# A helical minibinder on the strands of a DUF306 protein

The binder covers a patch of beta strands where leucine, valine and phenylalanine side chains lie among arginines and polar loops. This surface belongs to the target, a DUF306 domain-containing protein from Halomonadaceae, and the 82-residue minibinder lays its first and third helices across it.

Target sequence: MKGTWLGFGLLAILLAGCAGSSTPVPDRQQAQTAAAESPVVGPRWRLILIGTDERWVGSEPAWFEVIPNGGALRLTGSDGCNRLNGQVSFDDGNRIHIENLASTRMACPNLANAQRVGMLFENAYRYLIDGDRLVFFGRDSRVLGGFQRTTPR

Starting binder: SREEREEREARIYLRLFDRIFDALLAAIERGIITPRQALRILERVFRRFRRYQRPGTEEAFRRTERYAKEALRFLRRYFAAA

Structure prediction before any mutation:
């Protein structure tokens, strides 16, 4: 009995050490409720491909997260230059709706690429996830882009 | 008119495809079918949908078929190779 408790205590110390560098996380109950709506909610998704075969080559990553905010879902992210914010909802199946997308207005060395990222989010209609990869599709079934789940800090 | 009714029917079939594509994606996600199996199903669906194409909707049918097939071929590469 005493040796078993020493083993559990050691595991708890190691887990606490790993978690000590984490930023604050959402309330567990909110995170569980949001995750039940879609596996898109929670992870950070980094843009890897625009369309089917154009690799993202911007010096700064483009990415998004869907997070709960006051009973609604919000998109936050970056288009490789400016920060993005928007509203998200899900429908039956793998339908996603991103609306009211807004960005900050920093001067951008490659504005065209940032605008293409914004268009990708505005046109997103369906998604599919397999492991650490996510794909957005448009209403016409066109592949808009591919994303990869990033590791938590 | 008959032509207007036939165009509305063609649009109904395009909307039906929307639901079929949702089902194919869900089946792929659950591991019930592969993207290759989904491609075979899709080819049968569009072979039947050609009967309902009309001049006013023909381009929409071709675009939908092209993009859906390209999407499923992409999924074979993007998910299986990764």
């Amino acid at each position: 009995m005493k040796g078993t408790w020493l083993g559990f205590g050691l595991l708890a110390i190691l887990l606490a050490g790993c978690a000590g560098s984490s930023t604050p996380v959402p309330d567990r109950q909110q995170a569980q409720t949001a995750a039940a709506e879609s596996p898109v909610v929670g992870p950070r998704w980094r843009l890897i491909l625009i369309g089917t075969d154009e690799r993202w080559v911007g010096s700064e990553p483009a990415w998004f997260e869907v997070i709960p905010n006051g009973g609604a879902l919000r998109l936050t992210g970056s288009d490789g230059c400016n920060r993005l914010n928007g509203q998200v909802s899900f429908d039956d199946g793998n339908r996603i709706h991103i609306e009211n997308l807004a960005s900050t207005r920093m001067a951008c060395p490659n504005l065209a690429n940032a605008q293409r990222v914004g268009m990708l989010f505005e046109n997103a209609y369906r998604y599919l996830i397999d492991g650490d990869r996510l794909v957005f599709f448009g209403r016409d079934s066109r592949v808009l882009g591919g994303f990869q789940r990033t590791t938590p800090r | 008119s008959r032509e207007e009714r036939e165009e509305r029917e063609a649009r109904i079939y395009l909307r039906l495809f929307d639901r079929i594509f949702d089902a194919l994606l869900a089946a792929i996600e659950r591991g019930i079918i592969t993207p290759r199996q989904a491609l075979r199903i899709l080819e049968r669906v569009f072979r039947r949908f050609r009967r309902y194409q009309r001049p006013g909707t023909e381009e929409a049918f071709r675009r939908t078929e092209r993009y859906a097939k390209e999407a499923l071929r992409f999924l074979r590469r993007y998910f299986a190779a990764a």

All structures and binding outcomes here are computational estimates, and none has been measured. Each design makes two edits to the template, the best binder so far, which is initially the starting sequence.

## Design 1

Q: Are threonine in place of Ala71 and isoleucine in place of Phe74 likely to strengthen binding?

A: No, they probably weaken it greatly. In the template, Ala71 rests on target Phe137, and Phe74 on target Leu49, Thr52, Val135 and Val143. The edited binder cannot be placed reliably. Losing the broad ring is a plausible cause, though threonine may also crowd its site.

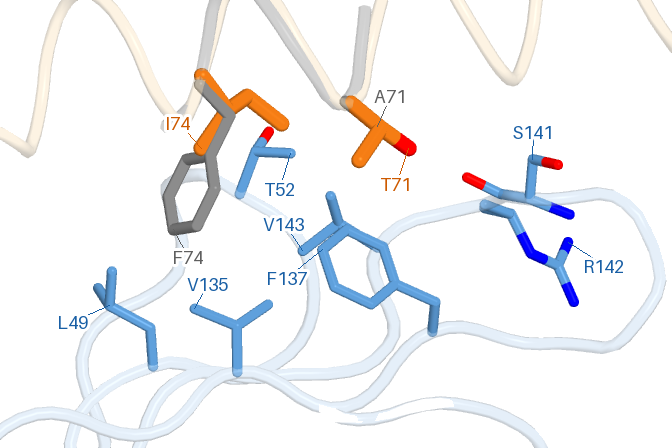
Positions 71 and 74 overlaid on the template's pose, with old side chains gray, the new threonine and isoleucine orange, and target residues including Leu49 and Phe137 blue. Each close-up shows one of several predicted models, with close polar atoms joined by dashes; the description keeps to bonds found in a majority of the models.

## Design 2

Q: If we put aspartate in place of Phe21 and glutamate in place of Ala82, do we lose affinity?

A: Yes, predicted affinity falls sharply. Phe21 lies against target Arg126 and Ser141, while Ala82 only grazes target Arg133. Although both acids could in principle pair with arginines, no dependable binding arrangement emerges, perhaps because position 21 needs nonpolar bulk.

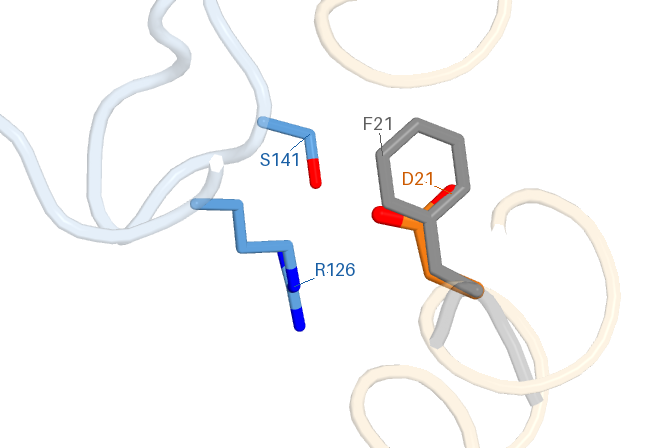
Aspartate in place of Phe21, overlaid on the template's pose beside target Arg126 and Ser141.

## Design 3

Q: With histidine in place of Phe74 and arginine in place of Tyr78, does the binder hold on any differently?

A: Yes, it is predicted to lose much of its hold. Both original rings cover target Leu49 and Val135, and Tyr78 hydrogen-bonds to the backbone of target Phe147. The new complex is too uncertain to interpret, but more polar side chains probably suit this greasy patch poorly.

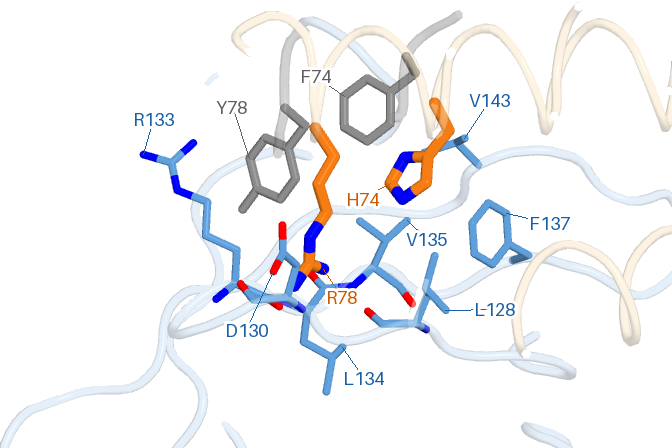
Histidine 74 and arginine 78 overlaid on the template's pose, with target Arg133, Val135 and Val143.

## Design 4

Q: What happens to affinity with alanine in place of Asp22 and glutamine in place of Glu29?

A: Predicted affinity rises, and this becomes the template. Ala22 gives up salt bridges to target Arg95 and Arg126, while Gln29 keeps glutamate's hydrogen bond to target Asn94 and its packing on target Leu128. The contacts do not explain the gain; removing two charges may make the helix easier to bury.

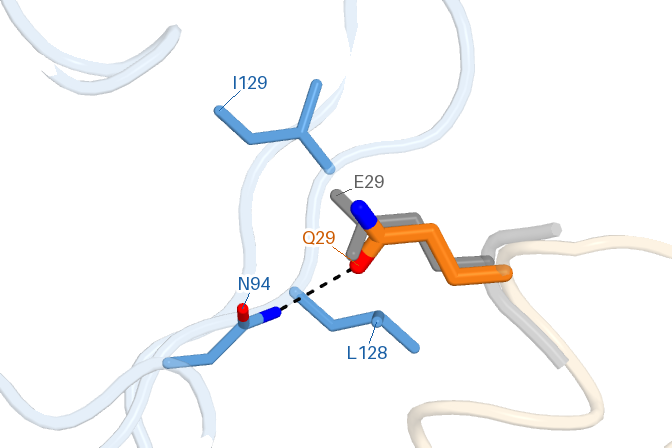
Glutamine in place of Glu29, with target Asn94, Leu128 and Ile129.

## Design 5

Q: Consider proline in place of Ala26 and threonine in place of Tyr67. Do they raise, lower or preserve binding?

A: They raise predicted binding, and both join the template. Pro26 meets target Gly93 and Asn94, where alanine has no lasting contact. Thr67 keeps target Arg142 but releases target Asp140, which binder Leu14 now touches. Proline often strains a helix, yet its ring may fit this target loop; either edit could drive the gain.

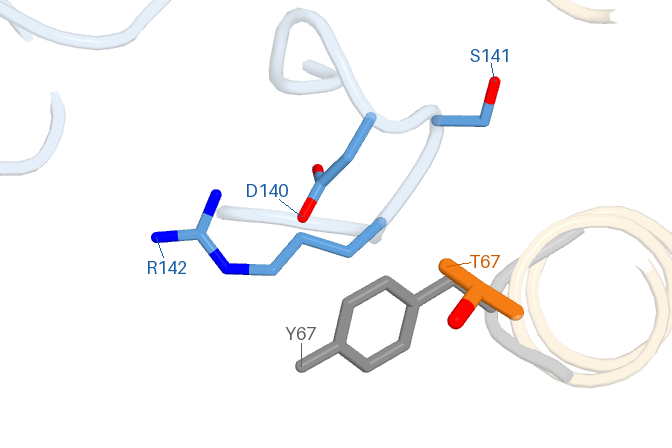
Threonine in place of Tyr67, with target Asp140, Ser141 and Arg142.

## Design 6

Q: Do serine in place of Ala22 and glycine in place of Pro26 leave affinity intact?

A: No, computed affinity drops. Ser22 adds a hydrogen bond to target Arg126, but Gly26 merely brushes target Asn94, and binder Leu25 loses that residue. Lost packing and glycine's flexibility may outweigh the new bond.

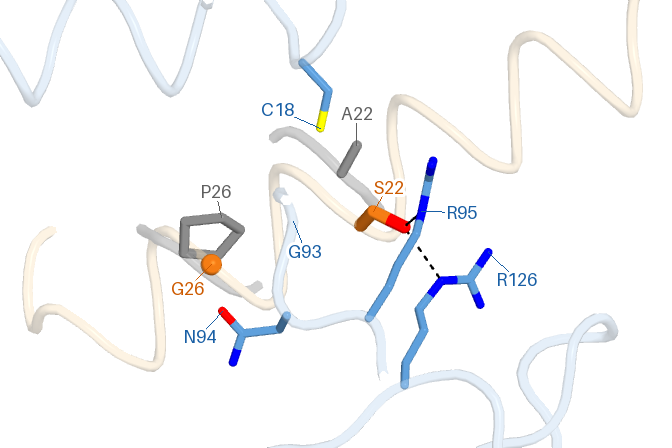
Serine 22 and glycine 26 near target Gly93, Asn94 and Arg126, with the template overlaid on the new pose.

## Design 7

Q: Are leucine in place of Phe21 and arginine in place of Tyr78 likely to strengthen binding?

A: No, they probably weaken it. Leu21 keeps target Ser141 but loses target Phe137. Arg78 only skims target Arg133, abandoning tyrosine's hydrogen bonds and its packing on target Leu49, Val135 and Gly146. Both edits thus uncover nonpolar surface, a likely cost.

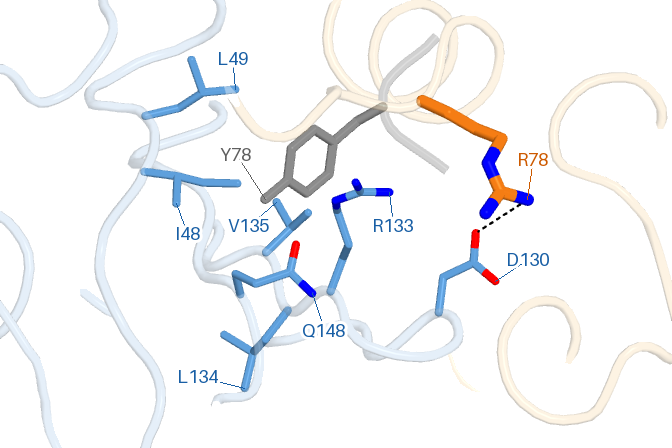
Arginine in place of Tyr78, with target Leu49, Arg133 and Val135.

## Design 8

Q: If we put glutamine in place of Ala22 and lysine in place of Arg77, do we lose affinity?

A: No, predicted affinity is kept, and the template stays unchanged. Gln22 hydrogen-bonds to target Arg126 and the backbone of target Asp92, while Lys77 drops a marginal contact with target Thr52. Binder Phe21 and Pro26 each lose some packing, which may offset the new bonds.

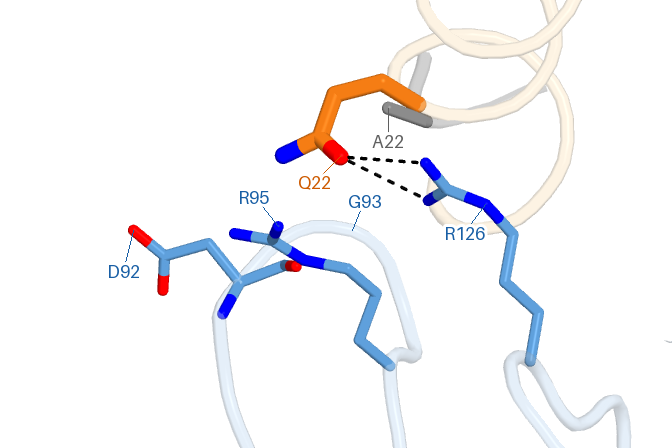
Glutamine in place of Ala22, with target Asp92 and Arg126.

## Design 9

Q: With leucine in place of Ala71 and arginine in place of Tyr78, does the binder hold on any differently?

A: Yes, its modelled hold is far weaker. Leu71 still meets target Phe137, but Arg78 retains none of tyrosine's contacts. The binder shifts, and its Asp18 parts from target Tyr125. The missing ring, extra bulk at 71, or both could unseat it.

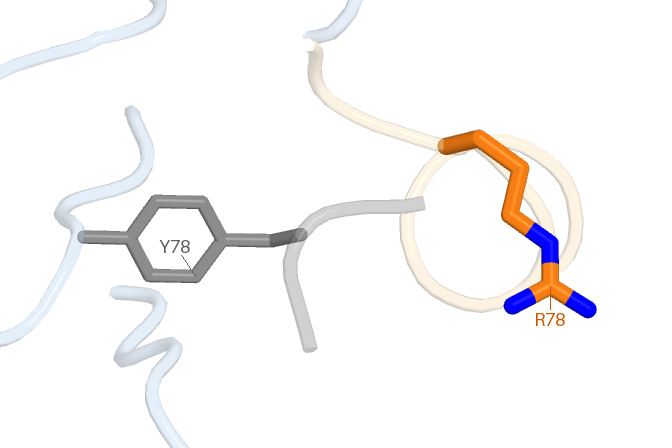
Arginine in place of Tyr78, with the template overlaid on the new pose and no target residue near enough to draw.

## Design 10

Q: What happens to affinity with glutamine in place of Leu75 and leucine in place of Tyr78?

A: Predicted affinity falls steeply. Gln75 keeps target Leu128 but loses target Val135 and Phe137, and Leu78 reaches only target Arg133. Binder Phe79 also leaves target Val135, suggesting that the whole hydrophobic cluster loosens.

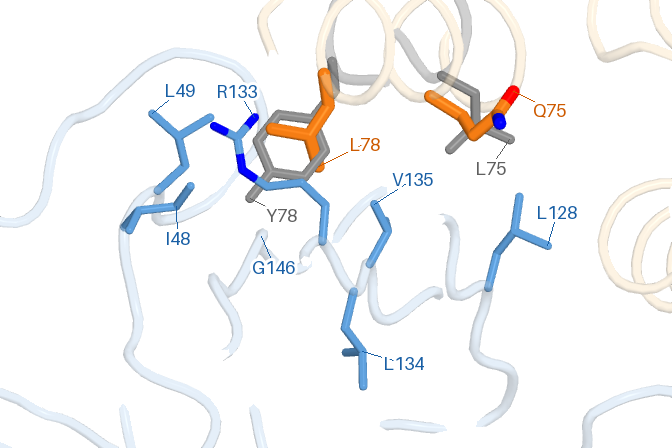
Glutamine 75 and leucine 78, with target Leu128, Arg133 and Val135.

## Design 11

Q: Consider histidine in place of Asp18 and valine in place of Thr67. Do they raise, lower or preserve binding?

A: They lower computed binding greatly. Asp18 forms a salt bridge with target Arg126 and a hydrogen bond with target Tyr125; His18 turns instead to target Asp140 and Ser141. Val67 keeps target Arg142 and adds target Ser141, so the missing carboxylate seems the likelier cause.

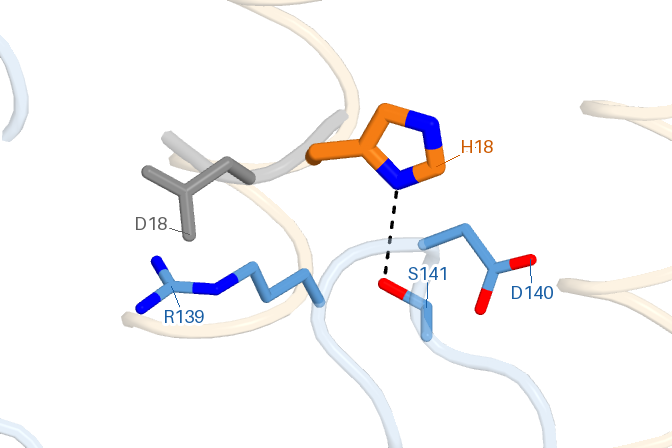
Histidine in place of Asp18 near target Asp140 and Ser141, with the template overlaid on the new pose.

## Design 12

Q: Do glutamate in place of Gln29 and histidine in place of Phe79 leave affinity intact?

A: No, predicted affinity drops sharply. Glu29 still bonds to target Asn94 but loses target Leu128 and the hydrogen bond to target Ile129's backbone, perhaps for lack of an amide donor. His79 bonds to target Asp130 but surrenders phenylalanine's packing on target Leu128, Arg133 and Val135. Either loss could matter.

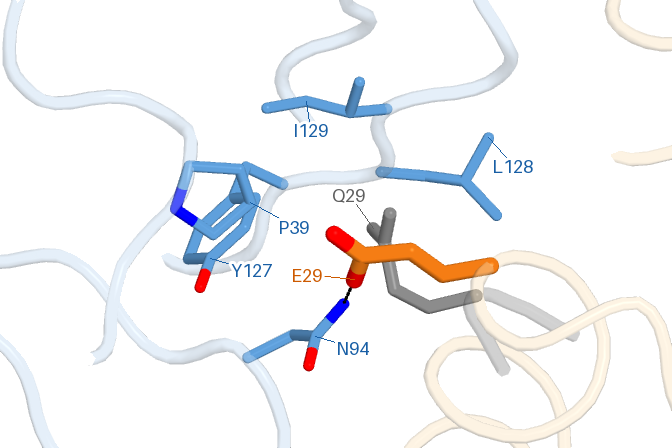
Glutamate in place of Gln29, with target Asn94, Leu128 and Ile129.

## Design 13

Q: Are phenylalanine in place of Leu25 and isoleucine in place of Phe74 likely to strengthen binding?

A: No, they are expected to weaken it. Phe25 adds target Tyr127 and Leu128 to leucine's contacts, but Ile74 loses target Leu49 and Val135. Extra packing on the first helix apparently fails to make up for that gap under the third.

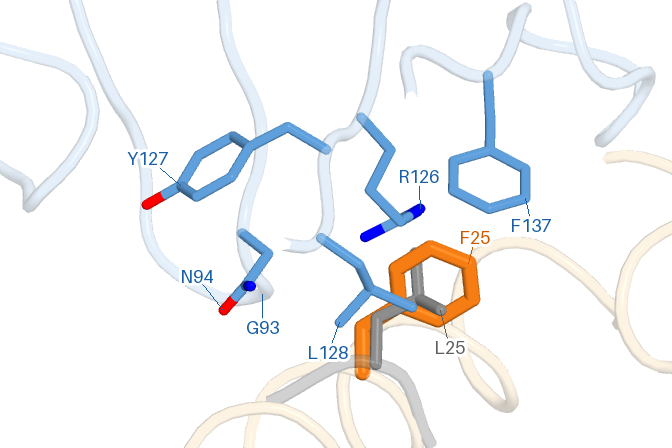
Phenylalanine in place of Leu25, with target Tyr127, Leu128 and Phe137.

## Design 14

Q: If we put lysine in place of Thr67 and histidine in place of Tyr78, do we lose affinity?

A: Yes, modelled affinity falls. Lys67 trades packing on target Arg142 for a salt bridge with target Asp140, while His78 just brushes target Thr52 and Arg133. Its smaller, more polar ring seems unable to cover tyrosine's patch.

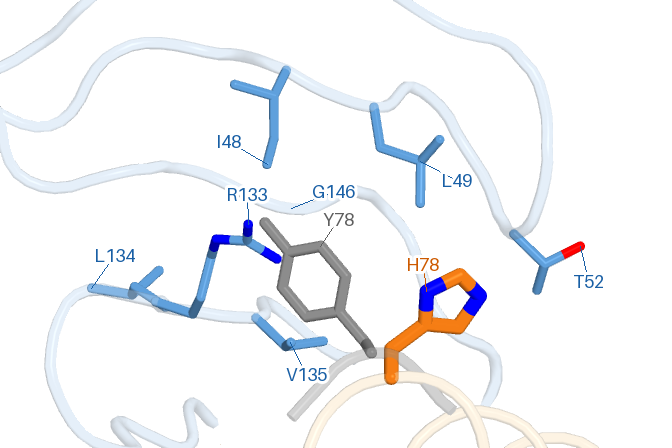
Histidine in place of Tyr78, with target Leu49, Thr52 and Arg133.

## Design 15

Q: With alanine in place of both Phe17 and Glu65, does the binder hold on any differently?

A: Yes, it is predicted to hold on better and becomes the template. Position 17 grazes target Ser141 before and after, and position 65 makes no stable target contact in either. Binder Leu25 regains target Leu128, hinting at an indirect adjustment, but contacts at the edited sites do not explain the improvement.

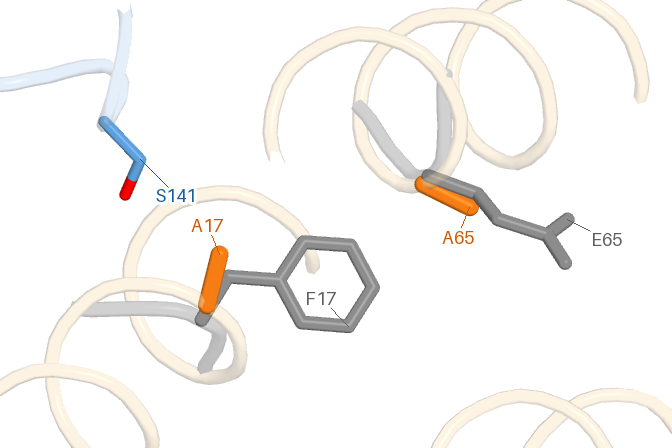
Alanines at 17 and 65 and target Ser141, with the previous template overlaid on the new pose.

## Design 16

Q: What happens to affinity with valine in place of Ile28 and phenylalanine in place of Tyr78?

A: Predicted affinity holds steady, and neither edit is carried forward. Val28 still touches target Leu128. Phe78 loses the hydrogen bond to target Phe147 but preserves tyrosine's packing and adds target Ile48. The ring therefore appears to matter more than the hydroxyl.

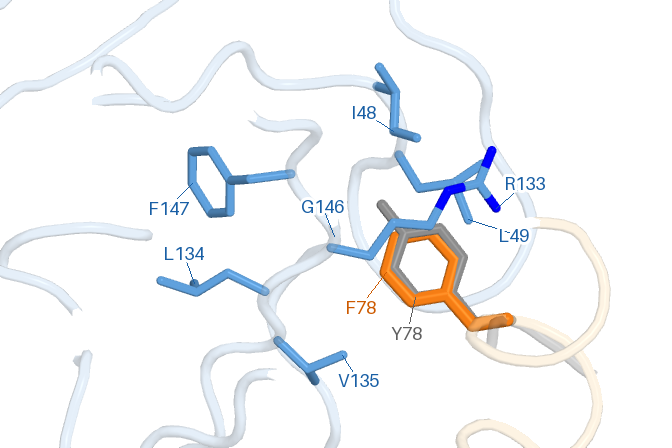
Phenylalanine in place of Tyr78, with target Ile48, Leu49 and Phe147.

## Design 17

Q: Consider tyrosine in place of Asp18 and aspartate in place of Ala68. Do they raise, lower or preserve binding?

A: They lower predicted binding severely, leaving no trustworthy model of the complex. Tyrosine cannot reproduce Asp18's salt bridge to target Arg126, and aspartate brings charge where Ala68 lightly touches target Ser141. As in design 11, losing the acid at 18 is a plausible cause.

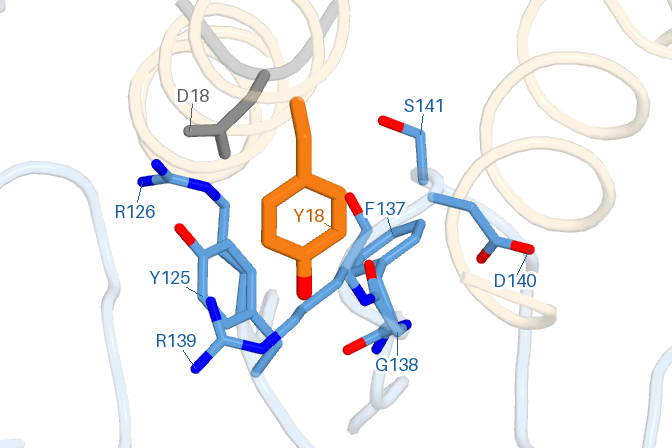
Tyrosine in place of Asp18, overlaid on the template's pose near target Tyr125 and Arg126.

## Design 18

Q: Do lysine in place of Arg48 and glutamine in place of Ala81 leave affinity intact?

A: Yes, computed affinity is intact, and the template stands. Neither side chain at binder position 48 engages the target steadily. Gln81 turns a glancing contact with target Arg133 into a hydrogen bond, which may be worth little where water competes for it.

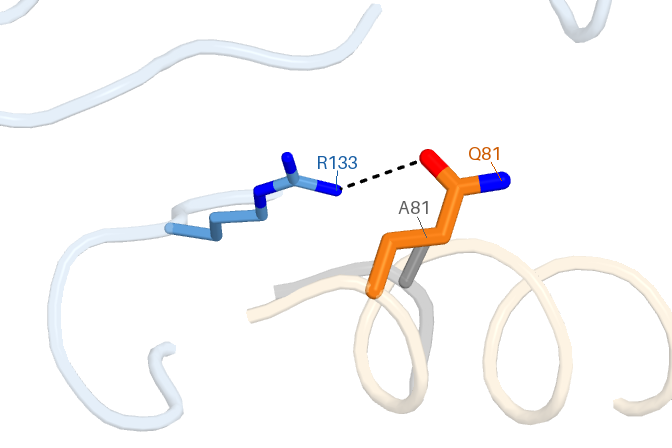
Glutamine in place of Ala81, with target Arg133.

## Design 19

Q: Are leucine in place of Phe74 and phenylalanine in place of Tyr78 likely to strengthen binding?

A: No, they are predicted to weaken it greatly, and the binder's placement becomes uncertain. Since design 16 tolerates Phe78, suspicion falls on Leu74. Though hydrophobic, it may lack the breadth to span target Leu49, Thr52, Val135 and Val143.

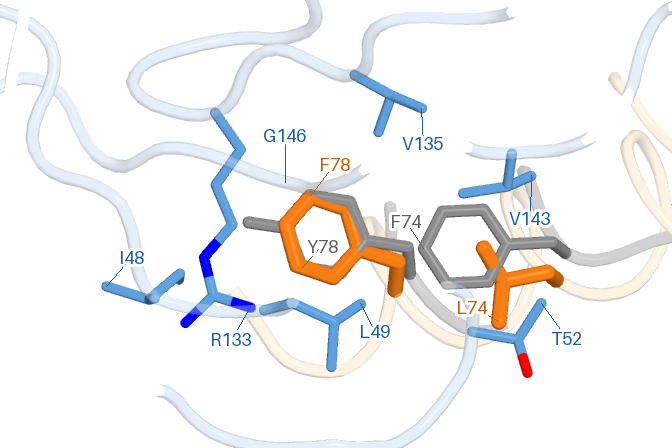
Leucine 74 and phenylalanine 78, with target Leu49, Val135 and Val143.

## What the target wants

Design 15 is the best overall, with far better predicted binding than the start. It carries alanine in place of Phe17, Asp22 and Glu65, proline in place of Ala26, glutamine in place of Glu29 and threonine in place of Tyr67.

Final binder: SREEREEREARIYLRLADRIFAALLPAIQRGIITPRQALRILERVFRRFRRYQRPGTEEAFRRTARTAKEALRFLRRYFAAA

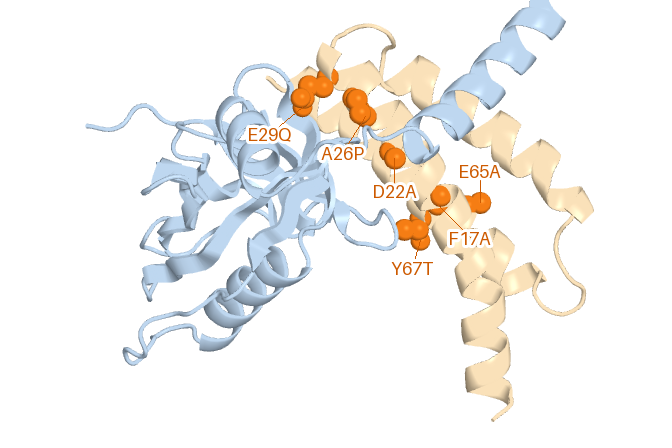
The final complex, with the target pale blue, the binder pale orange and side chains that differ from the start as orange spheres.

Because the edits come in pairs, each position's role is inferred. On the binder's third helix, the predictions favor phenylalanine at 74 and tyrosine or phenylalanine at 78 over target Leu49 and Val135. Beside them, nonpolar Leu75 and Phe79 cover target Leu128, and small Ala71 sits on target Phe137.

On the first helix, they favor aspartate at 18 for target Tyr125 and Arg126, nonpolar Phe21 and Leu25 against target Phe137, and Pro26 and neutral Gln29 beside target Asn94. Position 22 needs no charge.

The predictions argue against removing the acid at 18, shrinking the rings at 74 and 78, or putting strongly polar groups on the hydrophobic patch. New hydrogen bonds or salt bridges at the rim are not expected to repay lost packing at the center.